Engineer: A phenylalanine on a loop, with acidic residues close by, marks this site on an archaeal Lrp-family DNA-binding transcriptional regulator.

The target is: MSVGFVLINVTPGKERDVFDLLLKEPDIPEIYPLFGEYDLIAKVMVKDFDQLSDIVFNRIRKINGVTDTKTLTGGKF

The starting antibody Fv is: VH: QVQLQESGPGLVKPSQTLSLTCSFSGFSLGEDYHAIGWIRQPSGKGLEWLAHIDWNDVKFYNPSLKSRLTISKDTSKNQVSLKITSVTAADTAVYFCAHRDYFKGNLDYWGQGTLVTVSS VL: DIQMTQSTSSLSASVGDRVTITCRASQSIRNKLNWYQQKPGKAVKLLIYYAKILQSGVPSRFSGSGSGTDYTLTISSLQQEDFATYFCQQRFSVSLTFGQGTKLEIK

Modelled complex:
């Protein structure tokens, strides 16, 4: 079991909606709003990189209002 | 309605510590995702951000002034305080506090400001 | 440290004029740019956030545009109450910085 962090930017006006959707995701135990370059950070619990990539590209980035993401991974998967 | 009001000493002598208080209503810093910031404006000049403190007691300081600034909150009194040490004439300004919305990041509500003059 | 530059410090116009105020960032700030209105004796008012979104209660004659490093505030038909100083501000960095301001004077 490994951890990825996903930095997320959101369309203006959709920040709370995206936050609330991500808060309900079972694979995302933590989500926080941020000041600065990115709007949100999500902690994603995954078994491997393939699962992380799937969550990022097919779940997070598909949410209406997500404009871009940046994934940071821990060391060993 | 969100409302903010600054109070301060009016006049401070050089080398002393300037203490400011922001009193606010319409929200609480015990509630998630609120922040209060301090901004100042010297006479006839632009706005300079100083610091902000959030609901989770996370503090952010302007790096050029960080060694002289201390921000703190009293959630039970709905107050945020700012201290600036070792003041000089360059610290003479109108001081504003403002609410910062954590999701949009905007300074969306401001106080009317309080003038502080540093003079011997 | 992201420097915000408003090259025009003062601007004169007549009621009914279209006015533009410009703002340049020292680096790309990806539309994390706000505009504020300051009138003497009044609280500073947020006009526009995210470069182009009007804050609630702001008249539709105000608009924002731009991207990257170059941003513009436009007042399409100047009213007498629009006499004020206008500031841009970036929120791309945790450390907020403001432009020097543009004072709009009514002829």
């Amino acid at each position: 079991m490994s951890v990825g962090f996903v930095l997320i930017n959101v369309t203006p006006g959709k920040e709370r909606d995206v936050f609330d959707l991500l808060l309900k995701e079972p694979d995302i135990p933590e989500i926080y709003p941020l000041f600065g370059e990115y709007d949100l950070i999500a902690k994603v619990m995954v078994k491997d990189f393939d699962q992380l990539s799937d969550i990022v590209f097919n779940r997070i980035r598909k949410i209406n209002g997500v404009t871009d993401t940046k994934t940071l991974t821990g060391g060993k998967f | 309605q969100v409302q903010l009001q600054e109070s301060g000493p009016g006049l401070v002598k050089p080398s002393q510590t300037l203490s400011l208080t922001c009193s606010f209503s319409g929200f609480s810093l015990g509630e998630d995702y609120h922040a209060i910031g301090w901004i100042r404006q010297p006479s006839g000049k632009g706005l300079e951000w100083l610091a902000h403190i959030d609901w989770n007691d996370v503090k952010f300081y302007n790096p050029s002034l960080k060694s002289r600034l201390t921000i703190s909150k009293d959630t039970s009194k709905n107050q945020v305080s700012l201290k600036i040490t070792s003041v000089t004439a360059a610290d003479t300004a109108v001081y504003f506090c403002a609410h910062r919305d954590y999701f949009k990041g905007n300074l969306d509500y401001w106080g009317q400001g309080t003038l502080v003059t540093v003079s011997s | 440290d992201i420097q915000m530059t408003q090259s025009t410090s003062s601007l004169s116009a007549s009621v009914g004029d279209r006015v533009t105020i410009t703002c340049r960032a020292s680096q790309s700030i990806r539309n994390k740019l706000n505009w504020y209105q300051q009138k003497p004796g009044k609280a500073v008012k947020l006009l526009i956030y995210y470069a182009k979104i009007l804050q609630s209660g702001v008249p539709s004659r105000f608009s924002g545009s731009g991207s990257g490093t170059d941003y513009t505030l436009t007042i399409s038909s100047l009213q007498q109450e629009d006499f004020a100083t206008y500031f841009c501000q970036q929120r791309f960095s945790v450390s907020l910085t403001f432009g020097q301001g543009t004072k709009l004077e009514i002829k």

Analyst: All structures and binding outcomes here are computational estimates, and none has been measured. Binder residues are marked VH or VL, and numbering runs sequentially along each chain.

Engineer: VH Arg100 lies against that phenylalanine, target Phe35. Would VH Arg100→Tyr tighten or loosen the grip?

Analyst: Loosen it greatly, by prediction. No reliable pose emerges, so the cause is unclear, but an aromatic ring is evidently no automatic match for another.

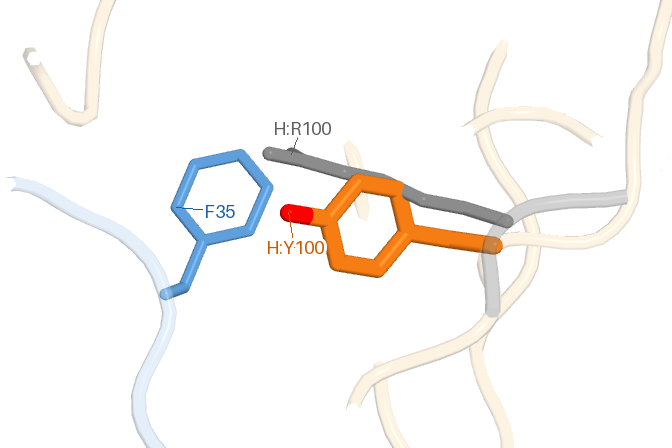
VH Arg100→Tyr beside target Phe35, with the old side chain gray, the new one orange and the target blue. Only one of the repeated predictions is pictured each time, with dashes for its possible hydrogen bonds; the text follows the consensus of the predictions, so the two can differ.

Engineer: VL Lys32 hydrogen-bonds to the backbone of target Gly36 and Glu37 and forms a salt bridge with Asp39. Is VH Arg100→Tyr/VL Lys32→Pro predicted to bind more strongly than the start?

Analyst: No, it appears far weaker, with no dependable pose. Proline cannot supply lysine's bonds, but the tyrosine alone already costs heavily.

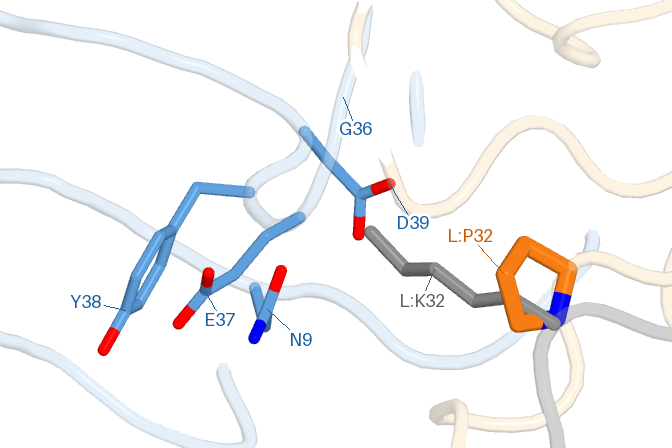
VL Lys32→Pro with target Asn9 and Gly36 through Asp39.

Engineer: VH Phe103 nestles against target Glu15, Arg16, Phe19 and Pro33, while VL Ser93 grazes target Gly36. Is binding preserved with VH Phe103→Tyr/VL Ser93→Tyr?

Analyst: No, predicted binding is sharply reduced, and the placement is uncertain. Either the added hydroxyl or the bulk replacing serine might crowd the interface.

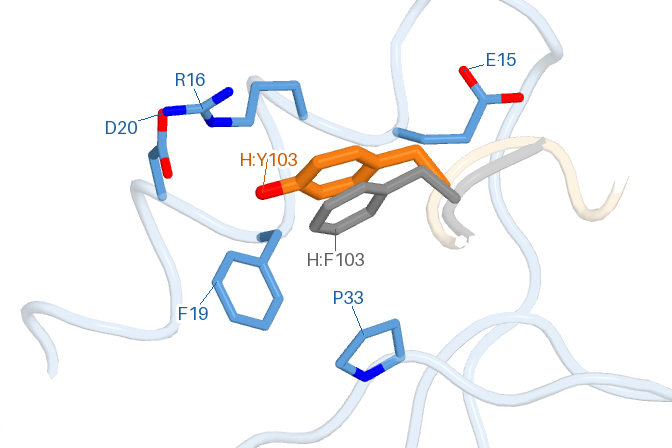
VH Phe103→Tyr among target Glu15, Arg16, Phe19 and Pro33.

Engineer: VH Asp54 has no stable contact, and VL Arg30 forms a salt bridge with target Asp68. Is VH Asp54→Ser/VL Arg30→Lys a gain or a loss?

Analyst: A predicted gain, and this becomes the working design. Neither new residue holds a steady contact, so the bridge seems dispensable, though the improvement is unexplained.

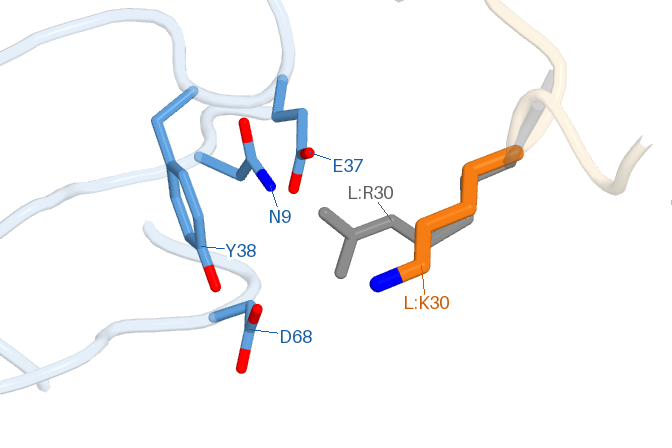
VL Arg30→Lys with target Asn9, Glu37, Tyr38 and Asp68.

Engineer: VH Glu31 makes no lasting contact, and VH Lys104 only brushes target Glu15. Does VH Glu31→Thr/VH Lys104→Gly undermine the working design?

Analyst: No, it is predicted to build on it, and both changes stay. The contacts at both positions are much as before. Glycine might ease the loop around VH Phe103, but neither change is isolated.

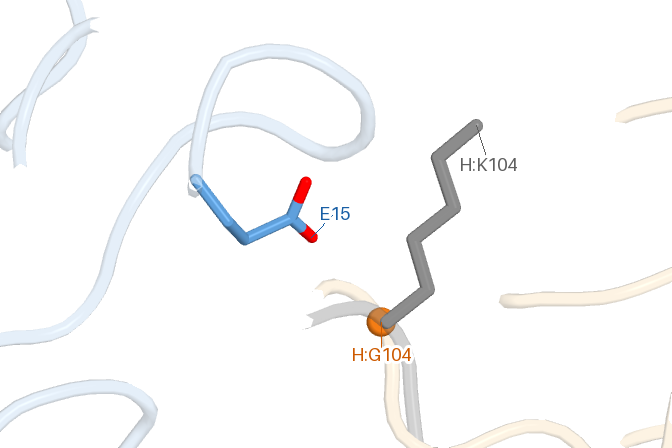
VH Lys104→Gly near target Glu15.

Engineer: Take VH Arg100→Tyr/VH Phe103→Gln/VL Tyr49→Leu/VL Phe92→Tyr. The old VH residues meet target Phe35 and the Phe19 patch. Framework VL Tyr49 skims target Pro12, and VL Phe92 rests on target Glu37, their backbones hydrogen-bonded. Would this variant lose grip?

Analyst: Yes, its modelled grip loosens severely, leaving no trustworthy pose. The VH tyrosine could suffice to explain that, so the others cannot be judged.

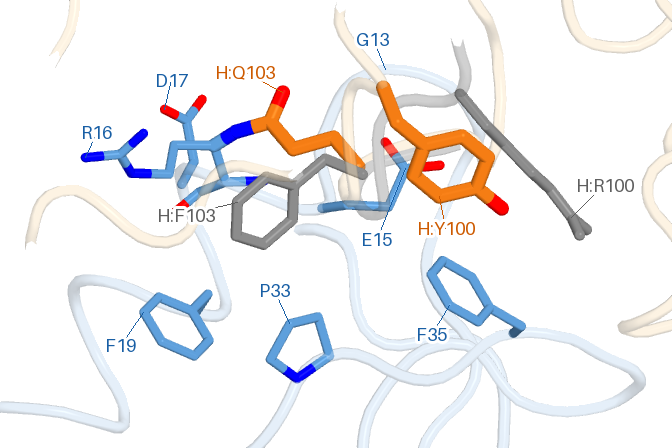
VH Phe103→Gln/VH Arg100→Tyr with target residues including Glu15, Arg16, Phe19, Pro33 and Phe35.

Engineer: VH Tyr33 sits against target Phe19 and Pro33. Would VH Tyr33→Met tighten or loosen the hold?

Analyst: Loosen it, the prediction says. Methionine reaches the same residues, which suggests that a flat, rigid ring suits these two target rings better than a flexible chain does.

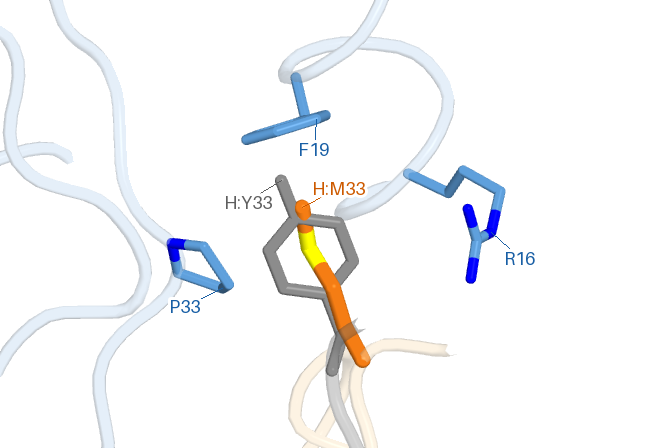
VH Tyr33→Met with target Arg16, Phe19 and Pro33.

Engineer: Is VH Arg100→Leu, replacing the arginine against target Phe35, predicted to bind more strongly?

Analyst: No, it appears much weaker. Leucine hardly reaches Phe35. VH Ala35 loses target Phe35, VH Tyr102 loses target Leu34, and VL Lys32 loses its bond to target Glu37, although VL Lys30 and VL Phe92 gain contacts nearby. Arginine's long, charged side chain may help seat the whole target loop.

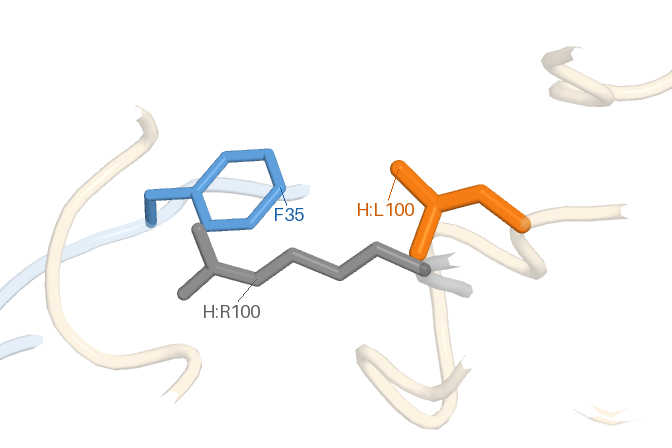
VH Arg100→Leu beside target Phe35.

Engineer: VH Trp55 has no consistent partner on the target. Is VH Trp55→Tyr a gain or a loss?

Analyst: Seemingly a gain in computed binding, so it joins the working design. Tyrosine lightly touches target Tyr32 and Pro33. The smaller ring may fit the rim better, though such faint contact is thin evidence.

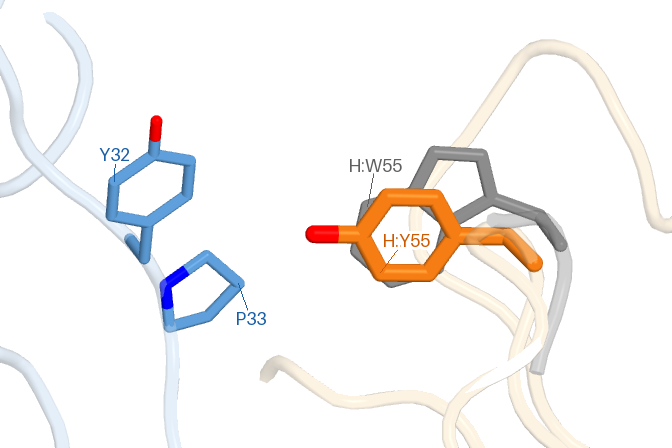
VH Trp55→Tyr near target Tyr32 and Pro33.

Engineer: VH Phe103 covers the target's Phe19 patch, and VL Phe92 holds target Glu37. Does VH Phe103→Glu/VL Phe92→His undermine that?

Analyst: Yes, predicted binding falls steeply, and no convincing pose remains. Burying a negative charge near target Glu15 is plausibly costly, but the histidine may contribute too.

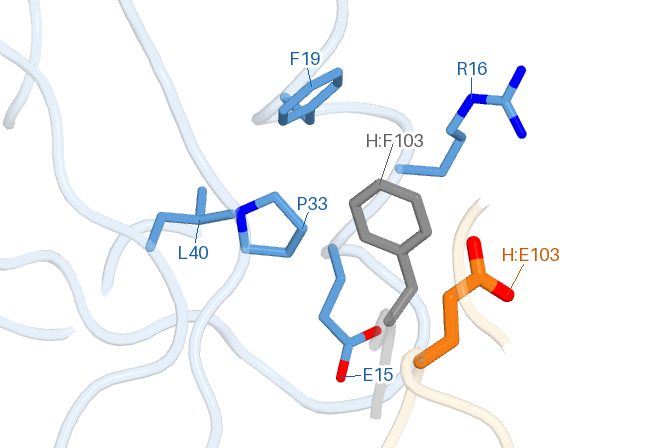
VH Phe103→Glu among target Glu15, Arg16, Phe19, Pro33 and Leu40.

Engineer: VH Val58 makes no steady contact. Would VH Val58→Glu lose grip?

Analyst: No, its expected grip stays about the same. Glutamate finds no partner either, which probably explains the tolerance. The working design keeps valine.

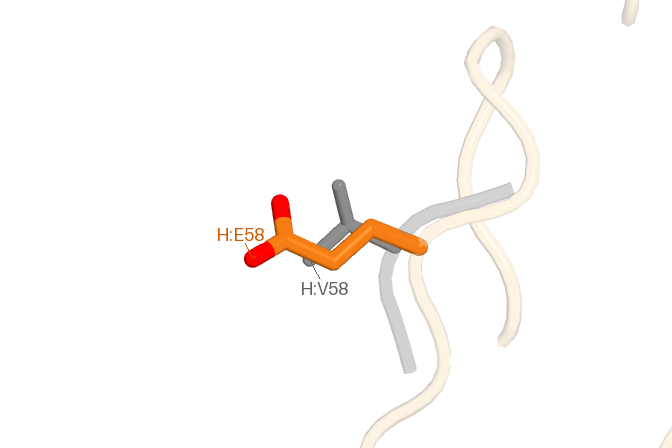
VH Val58→Glu, with no target residue close enough to draw.

Engineer: Consider VH Asp32→Ser/VH His34→Val/VH Val58→Glu/VL Ile29→Val. Only VH Asp32 has a steady contact, a salt bridge with target Arg16. Would these tighten or loosen the grip?

Analyst: Tighten it, by prediction, and all four carry forward. None of the new residues steadily engages the target, so contacts don't explain the gain, which comes despite the lost bridge.

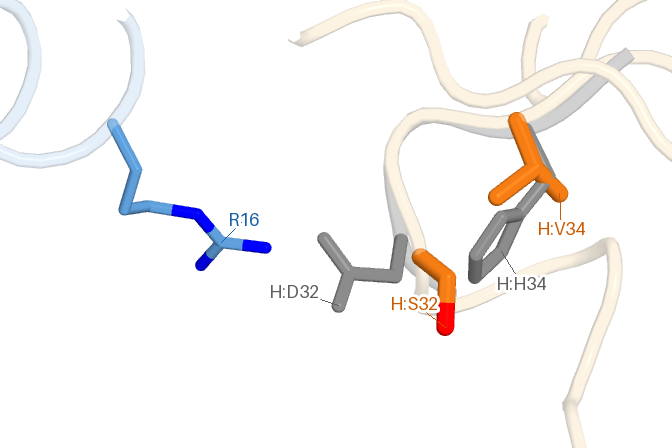
VH Asp32→Ser/VH His34→Val with target Arg16.

Engineer: VH Arg100 presses on target Phe35, which VL Val94 just reaches. Is VH Arg100→Met/VL Val94→Trp predicted to bind more strongly?

Analyst: No, it appears far weaker. Tryptophan does meet Phe35, and VL Phe92 gains target Gly36, but methionine has no stable contact. VH Tyr33, Tyr102 and Ala35 lose target Pro33, Leu34 and Phe35, respectively. The resemblance to the VH Arg100→Leu trial points toward the missing arginine, without proving it.

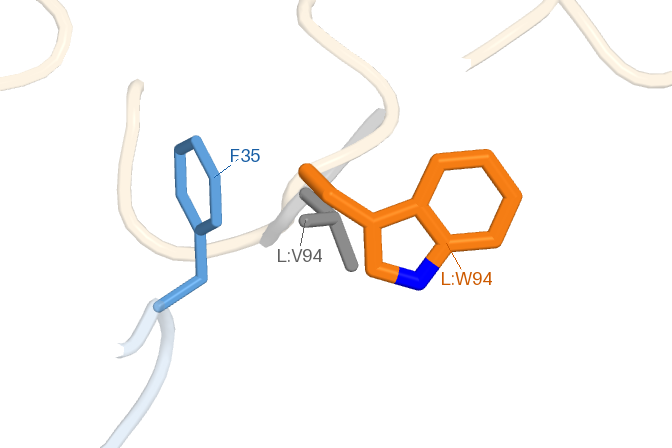
VL Val94→Trp beside target Phe35, with the old binder laid onto the new pose.

Engineer: VH Tyr33 and VH Phe103 share target Phe19 and Pro33, while VH Ser54 and VH Gly105 now graze target Phe35. Is binding preserved with VH Tyr33→Phe/VH Ser54→Asn/VH Phe103→Ile/VH Gly105→Ala?

Analyst: No, computed binding is greatly reduced, without a credible pose. Branched isoleucine may fill a ring's space poorly, or the larger residues may crowd Phe35; the effects can't be separated.

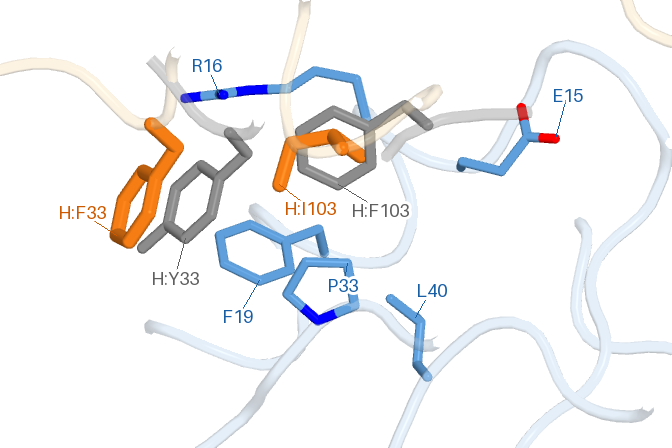
VH Phe103→Ile/VH Tyr33→Phe with target Glu15, Arg16, Phe19, Pro33 and Leu40.

Engineer: With VH Arg100 on target Phe35 and VH Phe103 on the target's Phe19 patch, is VH Arg100→Met/VH Phe103→Met a gain or a loss?

Analyst: A large predicted loss. The pose shifts, VH Met100 holds nothing steadily, and VH Met103 lies against target Glu15 and Leu40. Other VH contacts with target Pro33 through Phe35 drop away, while VL gains some with target Gly36 through Tyr38. Flexible, hydrophobic chains seem unable to reproduce the original fit.

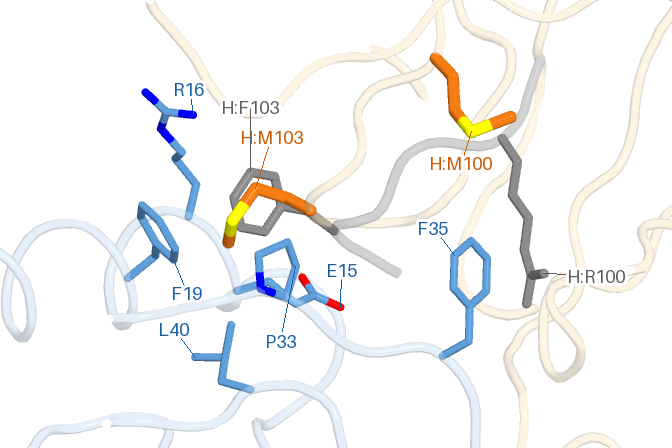
VH Phe103→Met/VH Arg100→Met with target Glu15, Arg16, Phe19, Pro33, Phe35 and Leu40.

Engineer: Which design comes out best?

Analyst: The working design carrying VH Glu31→Thr/Asp32→Ser/His34→Val/Asp54→Ser/Trp55→Tyr/Val58→Glu/Lys104→Gly and VL Ile29→Val/Arg30→Lys. It is predicted to bind far better than the start, with a confidently modelled interface.

Its sequence is: VH: QVQLQESGPGLVKPSQTLSLTCSFSGFSLGTSYVAIGWIRQPSGKGLEWLAHISYNDEKFYNPSLKSRLTISKDTSKNQVSLKITSVTAADTAVYFCAHRDYFGGNLDYWGQGTLVTVSS VL: DIQMTQSTSSLSASVGDRVTITCRASQSVKNKLNWYQQKPGKAVKLLIYYAKILQSGVPSRFSGSGSGTDYTLTISSLQQEDFATYFCQQRFSVSLTFGQGTKLEIK

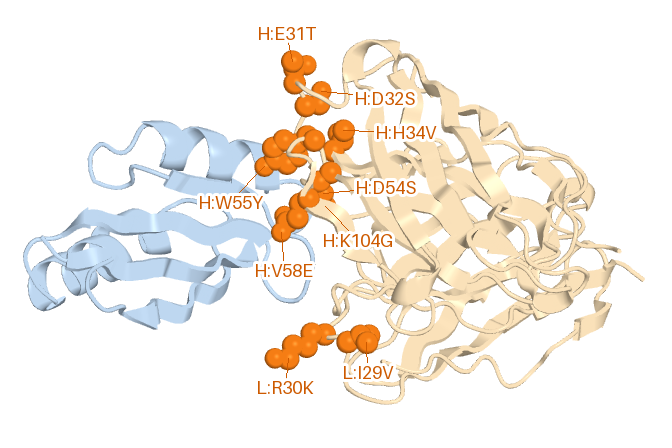
The final complex, with the target pale blue, the binder pale orange and side chains that differ from the start as orange spheres.

Engineer: So what does this target want from a binder?

Analyst: The predictions favor VH Arg100 against target Phe35, accompanied by small VH Ala35, with VH Tyr102 spanning target Pro33 through Phe35. They favor aromatic VH Tyr33 and VH Phe103 over target Phe19 and Pro33, though Phe103 is only ever replaced alongside other changes.

In the favored design, positive VL Lys32 and VL Arg91 pair with target Asp39, VL Lys32 and VL Phe92 bond to the target loop's backbone, and VL Tyr50 and VL Ile53 offer nonpolar surface to target Pro12.

The predicted gains come from changes around this core, even where an outer salt bridge is lost. Avoid trading VH Arg100 for an aromatic or hydrophobic residue, or the core rings for flexible or polar chains.